# Fitting a nanobody to a helical face of a Malassezia glutaredoxin-like protein

How do you cover a nonpolar patch while keeping the charged groups beside it satisfied? That is the problem posed by this site on a glutaredoxin-like protein from Malassezia, where helical leucines, alanines and threonines lie among glutamates and arginines. All structures here are modelled, and all binding effects are computed from them rather than measured.

Target: MARALSSCAQKPHLTLFTGTHCSLCDDMKEVLDTVRLTTPFTLALYNIRDDSAPNVKHWRRKYQYDIPVLHVRWGAARSEDDYGTELVRHRAEAGALAEALLRSRPSESQPSRV

Starting nanobody: QVQLQESGGGLVQPGGSLRLSCAASGFTSSNYIMSWVRQAPGEGREWVSSIAIRSGDTYYDDSVKGRFTIARDNVKNTLYLLMDSLKSDDTAVYYCTTMRISRGSYHSELVWGQGTQVTVSS

Predicted structure:
């Protein structure tokens, strides 16, 4: 019985859709490096300009004018290409990204603000 | 430059309570997230709780939800962590942190306090 399933629910997996020679993508990676110091996650890069990437024609069509795009998945992958849902695109500030990431966590009942 | 100073740590018995404080100074922007992060001996740093300064929304690690409360006093610019039902597993150095936004830069500044020791022991 794997206790890691509970730990995985608290540690999201991020996929950053990138391309080659993308300065905004490099900026986003640096923001992610900062966020990671306090708000843990795993990260994979998906290069939409790599013709050999799985299903790349789909993701290139979707994101070619919008990279970087960051997706988040909470919990176990439902399939090999489960990239979760979009969290942010283009630019992010580290504090705002950390907040968005925490806000995306499922099943947290937070009291509504009165 | 932002400065953070934690206080309120100490020795407490299991089931006890503590209130940690983090005095913050040098802020020039209101778009911050503030967090508590802890580190037990021989372990990596563990995120505990965060508050988004603008919205007031709060977030907790599952291991502390229902026992810990993060709160902020906007007048004193002080962050609190109210810890109830403490367990030996909560023994750690607790750090207050913030990510501030630098104007004209996408390189956010991560600021740490010096930490305050919490020890839960019979």

Numbering runs sequentially along each chain rather than following an antibody scheme. Each variant is built on and compared with the reference, meaning the best design so far.

## 1. I101T

Against the target, the I101T variant is predicted to perform better than the starting design. Both side chains at this CDR3 position rest against target E93. Threonine is smaller and polar, so it may be a more comfortable neighbour for a carboxylate. I101T is carried forward.

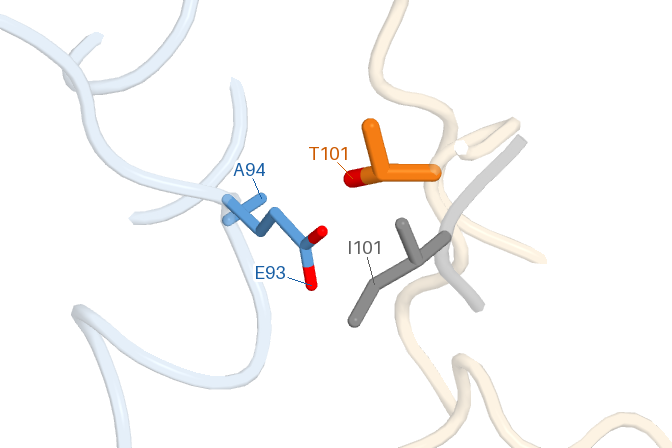
I101T beside target E93 and A94, with the old side chain gray, the new one orange and target residues blue. In every panel, a dashed line is a polar contact in that particular model; the discussion ignores those that don't recur across predictions.

## 2. A52I/I53V

With A52I/I53V, predicted affinity climbs. In CDR2, A52 touches target E99, while I52 also reaches target R103; position 53 makes no lasting contact either way. The pose shifts: binder S55 gains a hydrogen bond to target R103, and binder M99 leaves target V35 and T38. Neither mutation can take the credit alone, and both enter the reference.

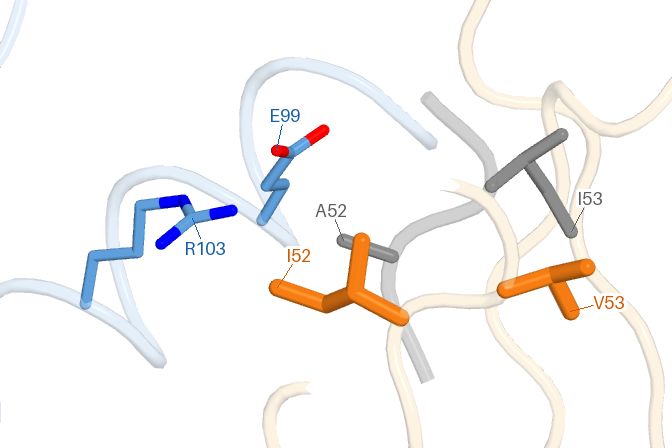
A52I/I53V with target E99 and R103.

## 3. D57N/Y59H/E109R

For D57N/Y59H/E109R, computed affinity falls far below the reference. In CDR2, N57 gives up the aspartate's salt bridge to target R103, while H59 still meets target L102. In CDR3, E109R removes a like charge near target E93 but finds no steady partner. The lost bridge and smaller ring are both plausible costs, and the reference stands.

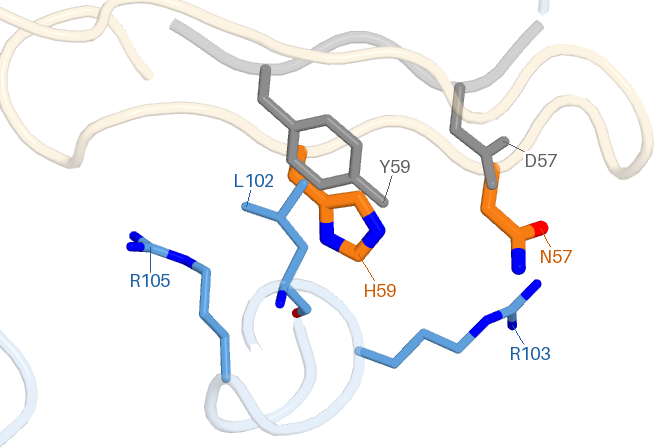
Y59H and D57N with target L102, R103 and R105.

## 4. Y59R/E109D

Once Y59R/E109D is introduced, the nanobody is predicted to bind more loosely. R59 keeps the tyrosine's contact with target L102, hydrogen-bonds to its backbone and lies against target R105. D109 loses the glutamate's proximity to target E93, and the pose shifts. Bringing two arginines together may outweigh the added hydrogen bond. Neither mutation is kept.

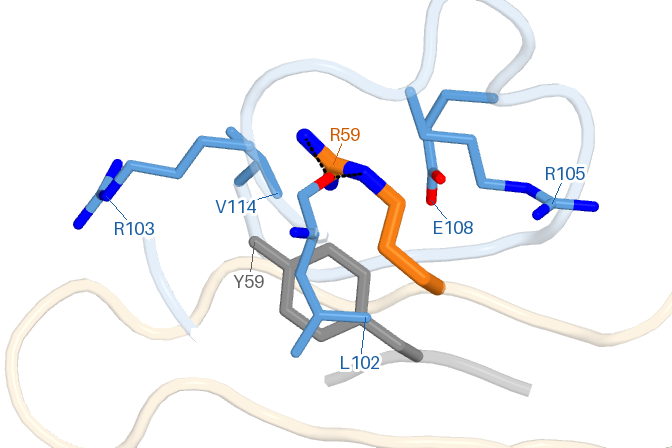
Y59R with target L102, R103, R105, E108 and V114.

## 5. S50Y/R103Y

The S50Y/R103Y variant performs far worse than the reference in the predictions. Beforehand, CDR2 S50 touches target L102, and the binder's own R103, in CDR3, forms a salt bridge with target E93. The variant cannot be placed reliably, so crowding at position 50 is only a guess. It is set aside.

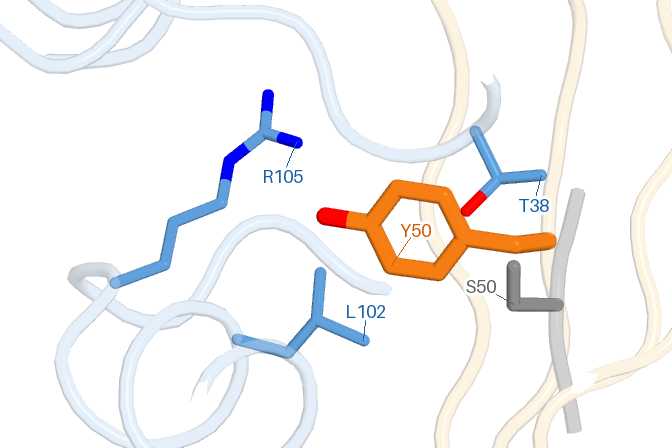
S50Y with target T38, L102 and R105.

## 6. S50G/Y59D/T97D

Where S50G/Y59D/T97D is made, predicted affinity drops sharply. In the reference, binder S50 and Y59 contact target L102, and T97 in CDR3 contacts target T38. No trustworthy pose emerges for the variant, though putting two carboxylates at packing positions could carry a heavy desolvation cost. The reference is unchanged.

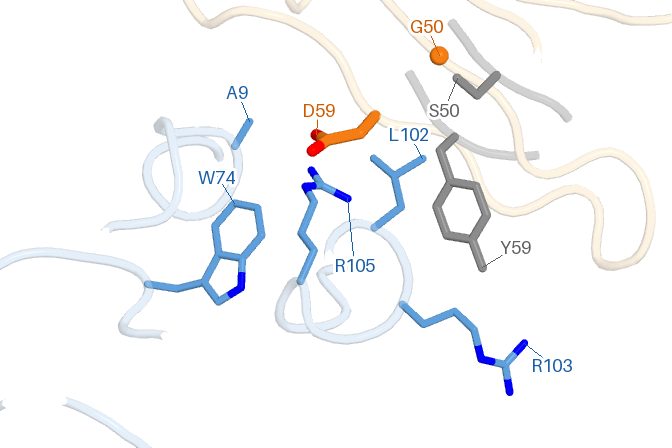
Y59D and S50G with target A9, W74, L102, R103 and R105.

## 7. I52L

With I52L on the binder, computed affinity roughly matches the reference. Leucine lies against target E99 and R103 just as isoleucine does, unsurprisingly for an isomer. Binder S55 loses its hydrogen bond to target R103, while binder T101 picks up target E99. The reference keeps I52.

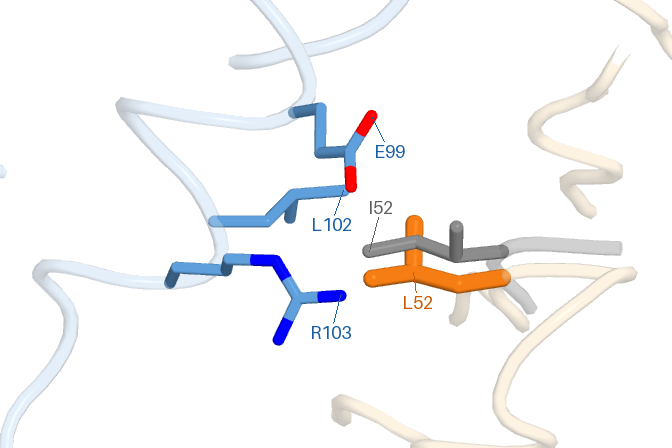
I52L with target E99, L102 and R103.

## 8. D57Q/R100H/L110H

Carrying D57Q/R100H/L110H, the nanobody is expected to bind more loosely. Q57 loses the salt bridge to target R103, which also parts from binder I52 and S55. In CDR3, position 100 still only grazes target G95, and H110 takes over the leucine's place on target L37 and T38. Either the lost CDR2 contacts or a polar ring on that patch could be responsible, and the set is dropped.

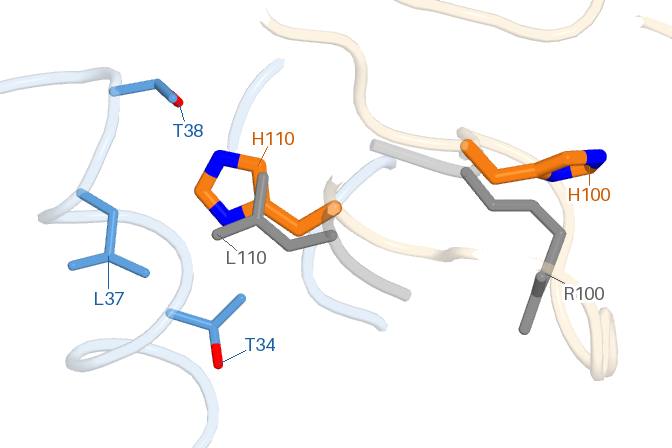
L110H and R100H with target T34, L37 and T38.

## 9. Y59E/T97S

Against the target, Y59E/T97S is predicted to perform worse than the reference. E59 stays on target L102 and adds a salt bridge to target R105, while S97, lacking threonine's methyl group, nearly loses target T38. The new charge pair may not repay the loss of an aromatic ring and a methyl group. The reference stays.

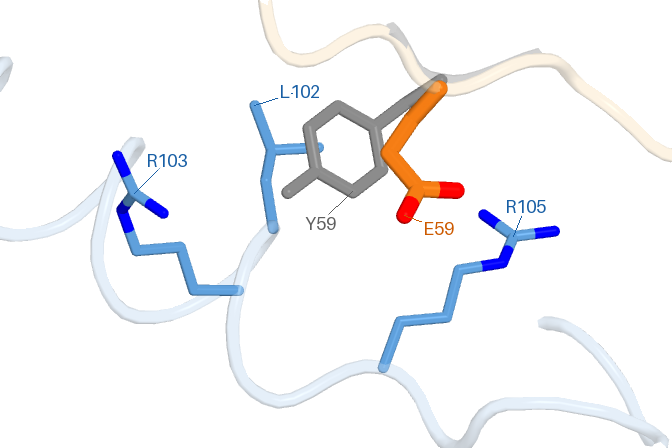
Y59E with target L102, R103 and R105.

## 10. G104S/H107K/L110P

With G104S/H107K/L110P in CDR3, modelled affinity rises. Positions 104 and 107 previously have no steady contacts; now S104 brushes target E93, and K107 brushes target E30 and E93. P110 covers target L37 and T38 as leucine does, and framework W112 gains target L37, although framework V37 and W47 lose target T38.

Lysine may complement the acidic neighbourhood, and proline may stiffen the loop while keeping the contact nonpolar. Their effects cannot be separated, and all three mutations are carried forward.

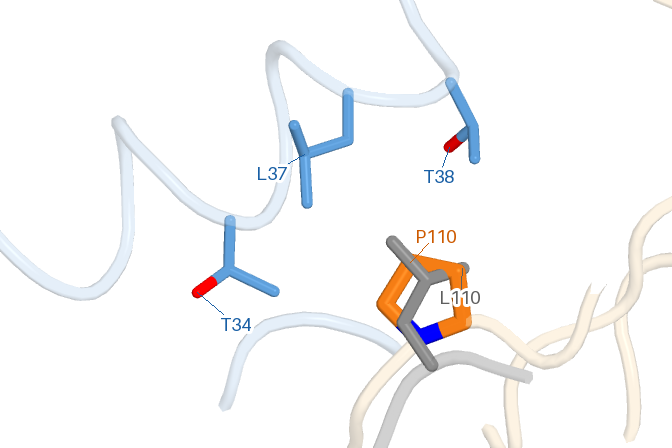
L110P with target T34, L37 and T38.

## 11. S30D

For S30D, predicted affinity is about level with the reference. Neither serine nor aspartate at this CDR1 position holds a contact with the target, which probably explains why the added charge matters little. Binder S30 is retained.

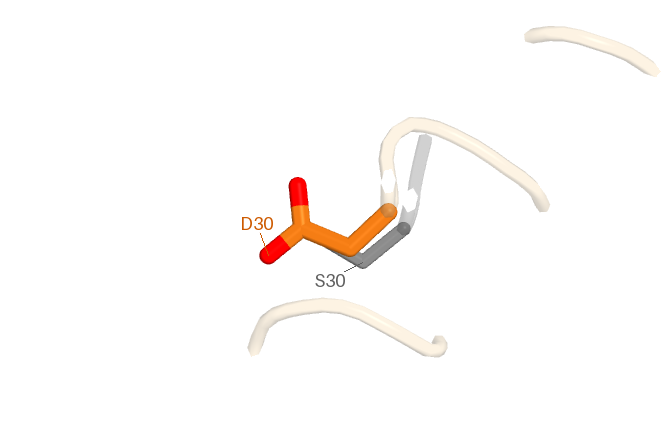
S30D, with no target residue close enough to be drawn.

## 12. S50K

Once S50K is made, the nanobody is predicted to bind far more loosely. Serine only skims target L102 in this reference, and the lysine variant has no reliable pose. A long, charged side chain may simply not fit here, consistent with the result for the variant containing S50Y. Serine stays.

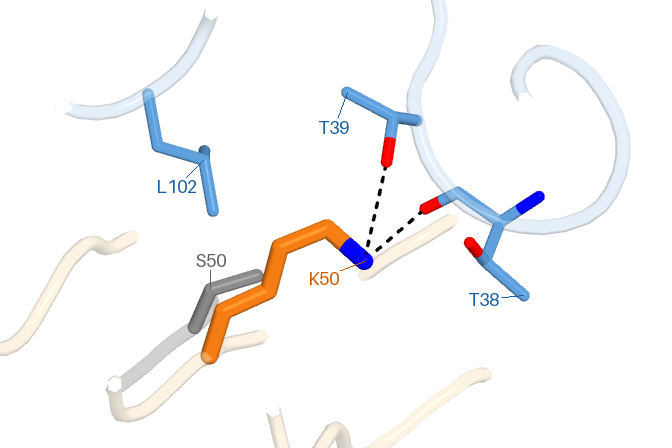
S50K with target T38, T39 and L102.

## 13. I52A

The I52A variant is computed to outperform the reference. Alanine keeps target E99 but releases target R103, as does binder S55. Binder I33 loses target A98 and L102, while binder T101 gains target A96. These mostly lost contacts do not explain the improvement.

I52A is adopted, restoring the starting residue while leaving V53. The earlier gain from A52I/I53V may therefore owe more to valine, or the preference at 52 may depend on the altered CDR3.

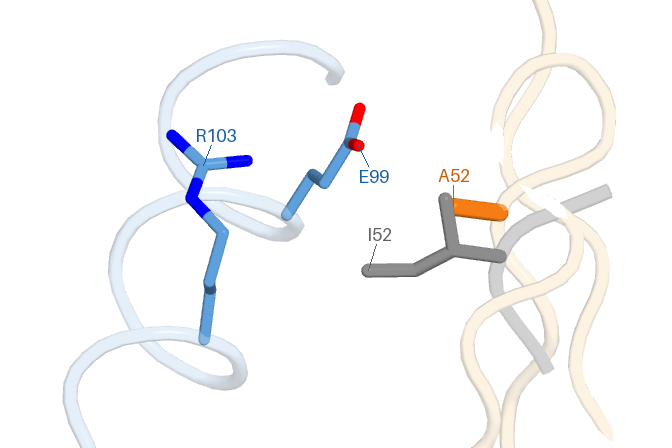
I52A with target E99 and R103.

## 14. A52K

Where A52K is made, predicted affinity falls steeply. Lysine retains the alanine's contact with target E99 and adds a salt bridge to it, while binder D62 and T101 lose target A9 and A96, respectively. Confining and desolvating a lysine may cost more than the bridge returns. A52 remains.

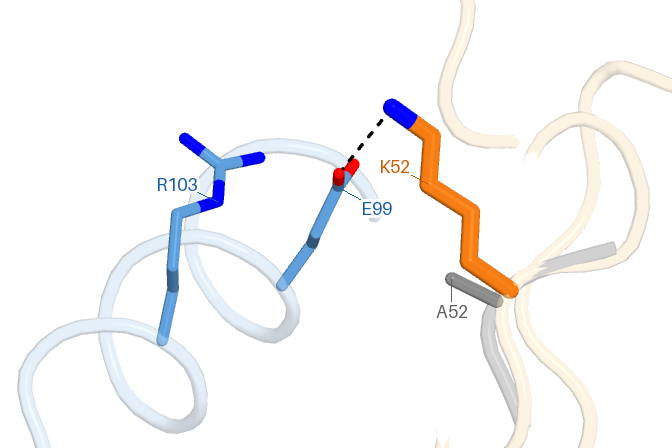
A52K with target E99 and R103.

## 15. Y59H/T101V

With Y59H/T101V on the binder, computed affinity is far below the reference. H59 keeps target L102 and R103 and adds a hydrogen bond to the L102 backbone. V101 sits on target G95 and A96, as threonine does. The contacts offer little explanation, but the result fits earlier hints that tyrosine suits 59 and a hydroxyl suits 101. Neither mutation is kept.

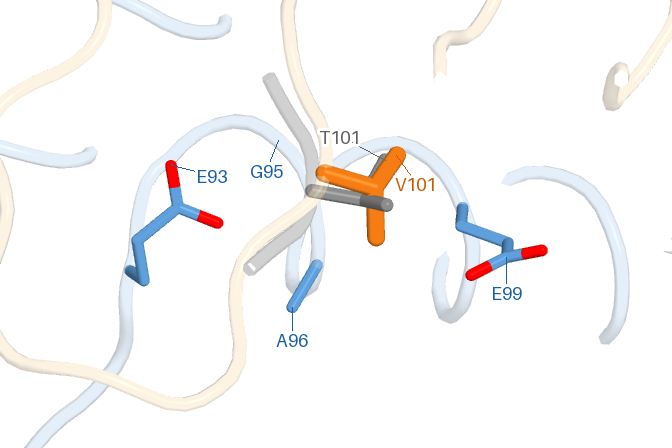
T101V with target E93, G95, A96 and E99.

## 16. R103Q/E109F

After R103Q/E109F, the nanobody is expected to bind about as before. Binder Q103 trades the arginine's salt bridge with target E93 for a glancing contact, and position 109 remains marginal to target T34. The bridge may be worth little, or the two mutations may offset each other. The reference stands.

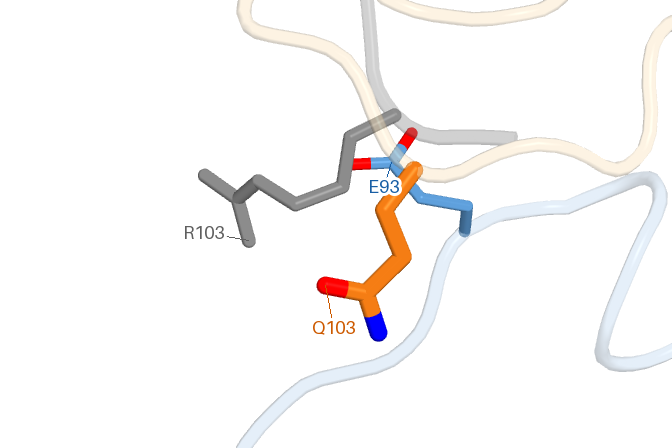
Binder R103Q with target E93.

## 17. I33L

Against the target, I33L is predicted to perform on par with the reference. This CDR1 residue keeps target E99 and, as leucine, also reaches target A98. Either aliphatic shape appears acceptable, and I33 is retained.

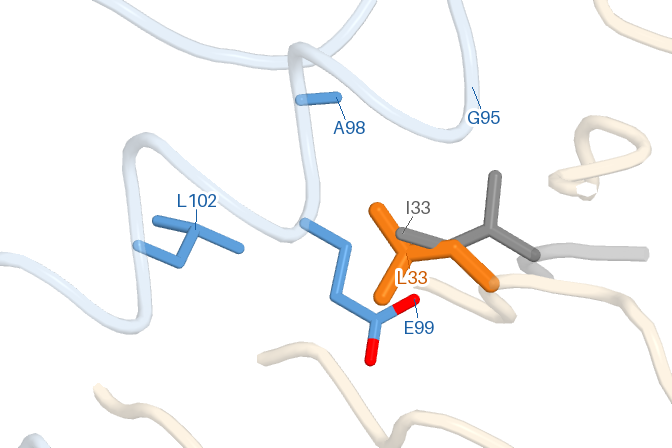
I33L with target G95, A98, E99 and L102.

## The overall best design

Variant 13 ranks highest, carrying I53V/I101T/G104S/H107K/L110P relative to the start. It is predicted to bind far better than the starting nanobody, with a confidently modelled interface.

Final sequence: QVQLQESGGGLVQPGGSLRLSCAASGFTSSNYIMSWVRQAPGEGREWVSSIAVRSGDTYYDDSVKGRFTIARDNVKNTLYLLMDSLKSDDTAVYYCTTMRTSRSSYKSEPVWGQGTQVTVSS

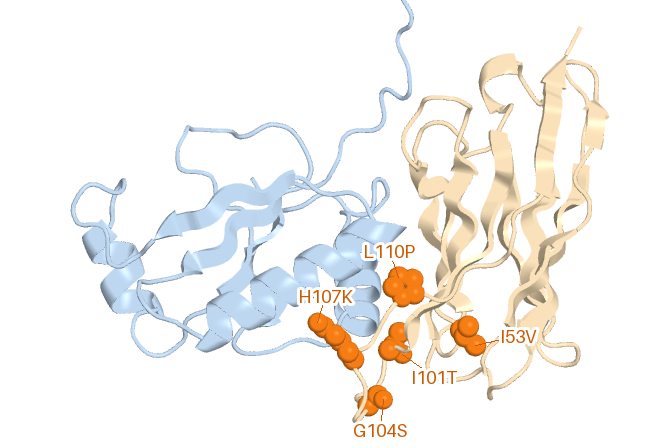
The whole final complex, with the target pale blue, the binder pale orange and side chains that differ from the start as orange spheres.

## What this target wants from a binder

The predictions favor uncharged packing over two helical patches. Binder T97, P110 and W112 cover the area around target L37 and T38, while W47 spans from target T38 to L102. Binder Y59 lies on target L102 and R103, and every variant replacing it ranks lower, though always alongside other mutations. Along target A94 to E99, the modelled interface uses binder M99, an aliphatic residue at 33, alanine at 52 and a small polar threonine at 101.

Around these patches, binder D62, R103 and K107 pair with target R105, E93 and E30, respectively, although no variant shows any one pair to be essential. The predictions favor keeping binder position 50 small, avoiding lysine at 50 and 52, and being wary of trading packing for a new salt bridge or hydrogen bond.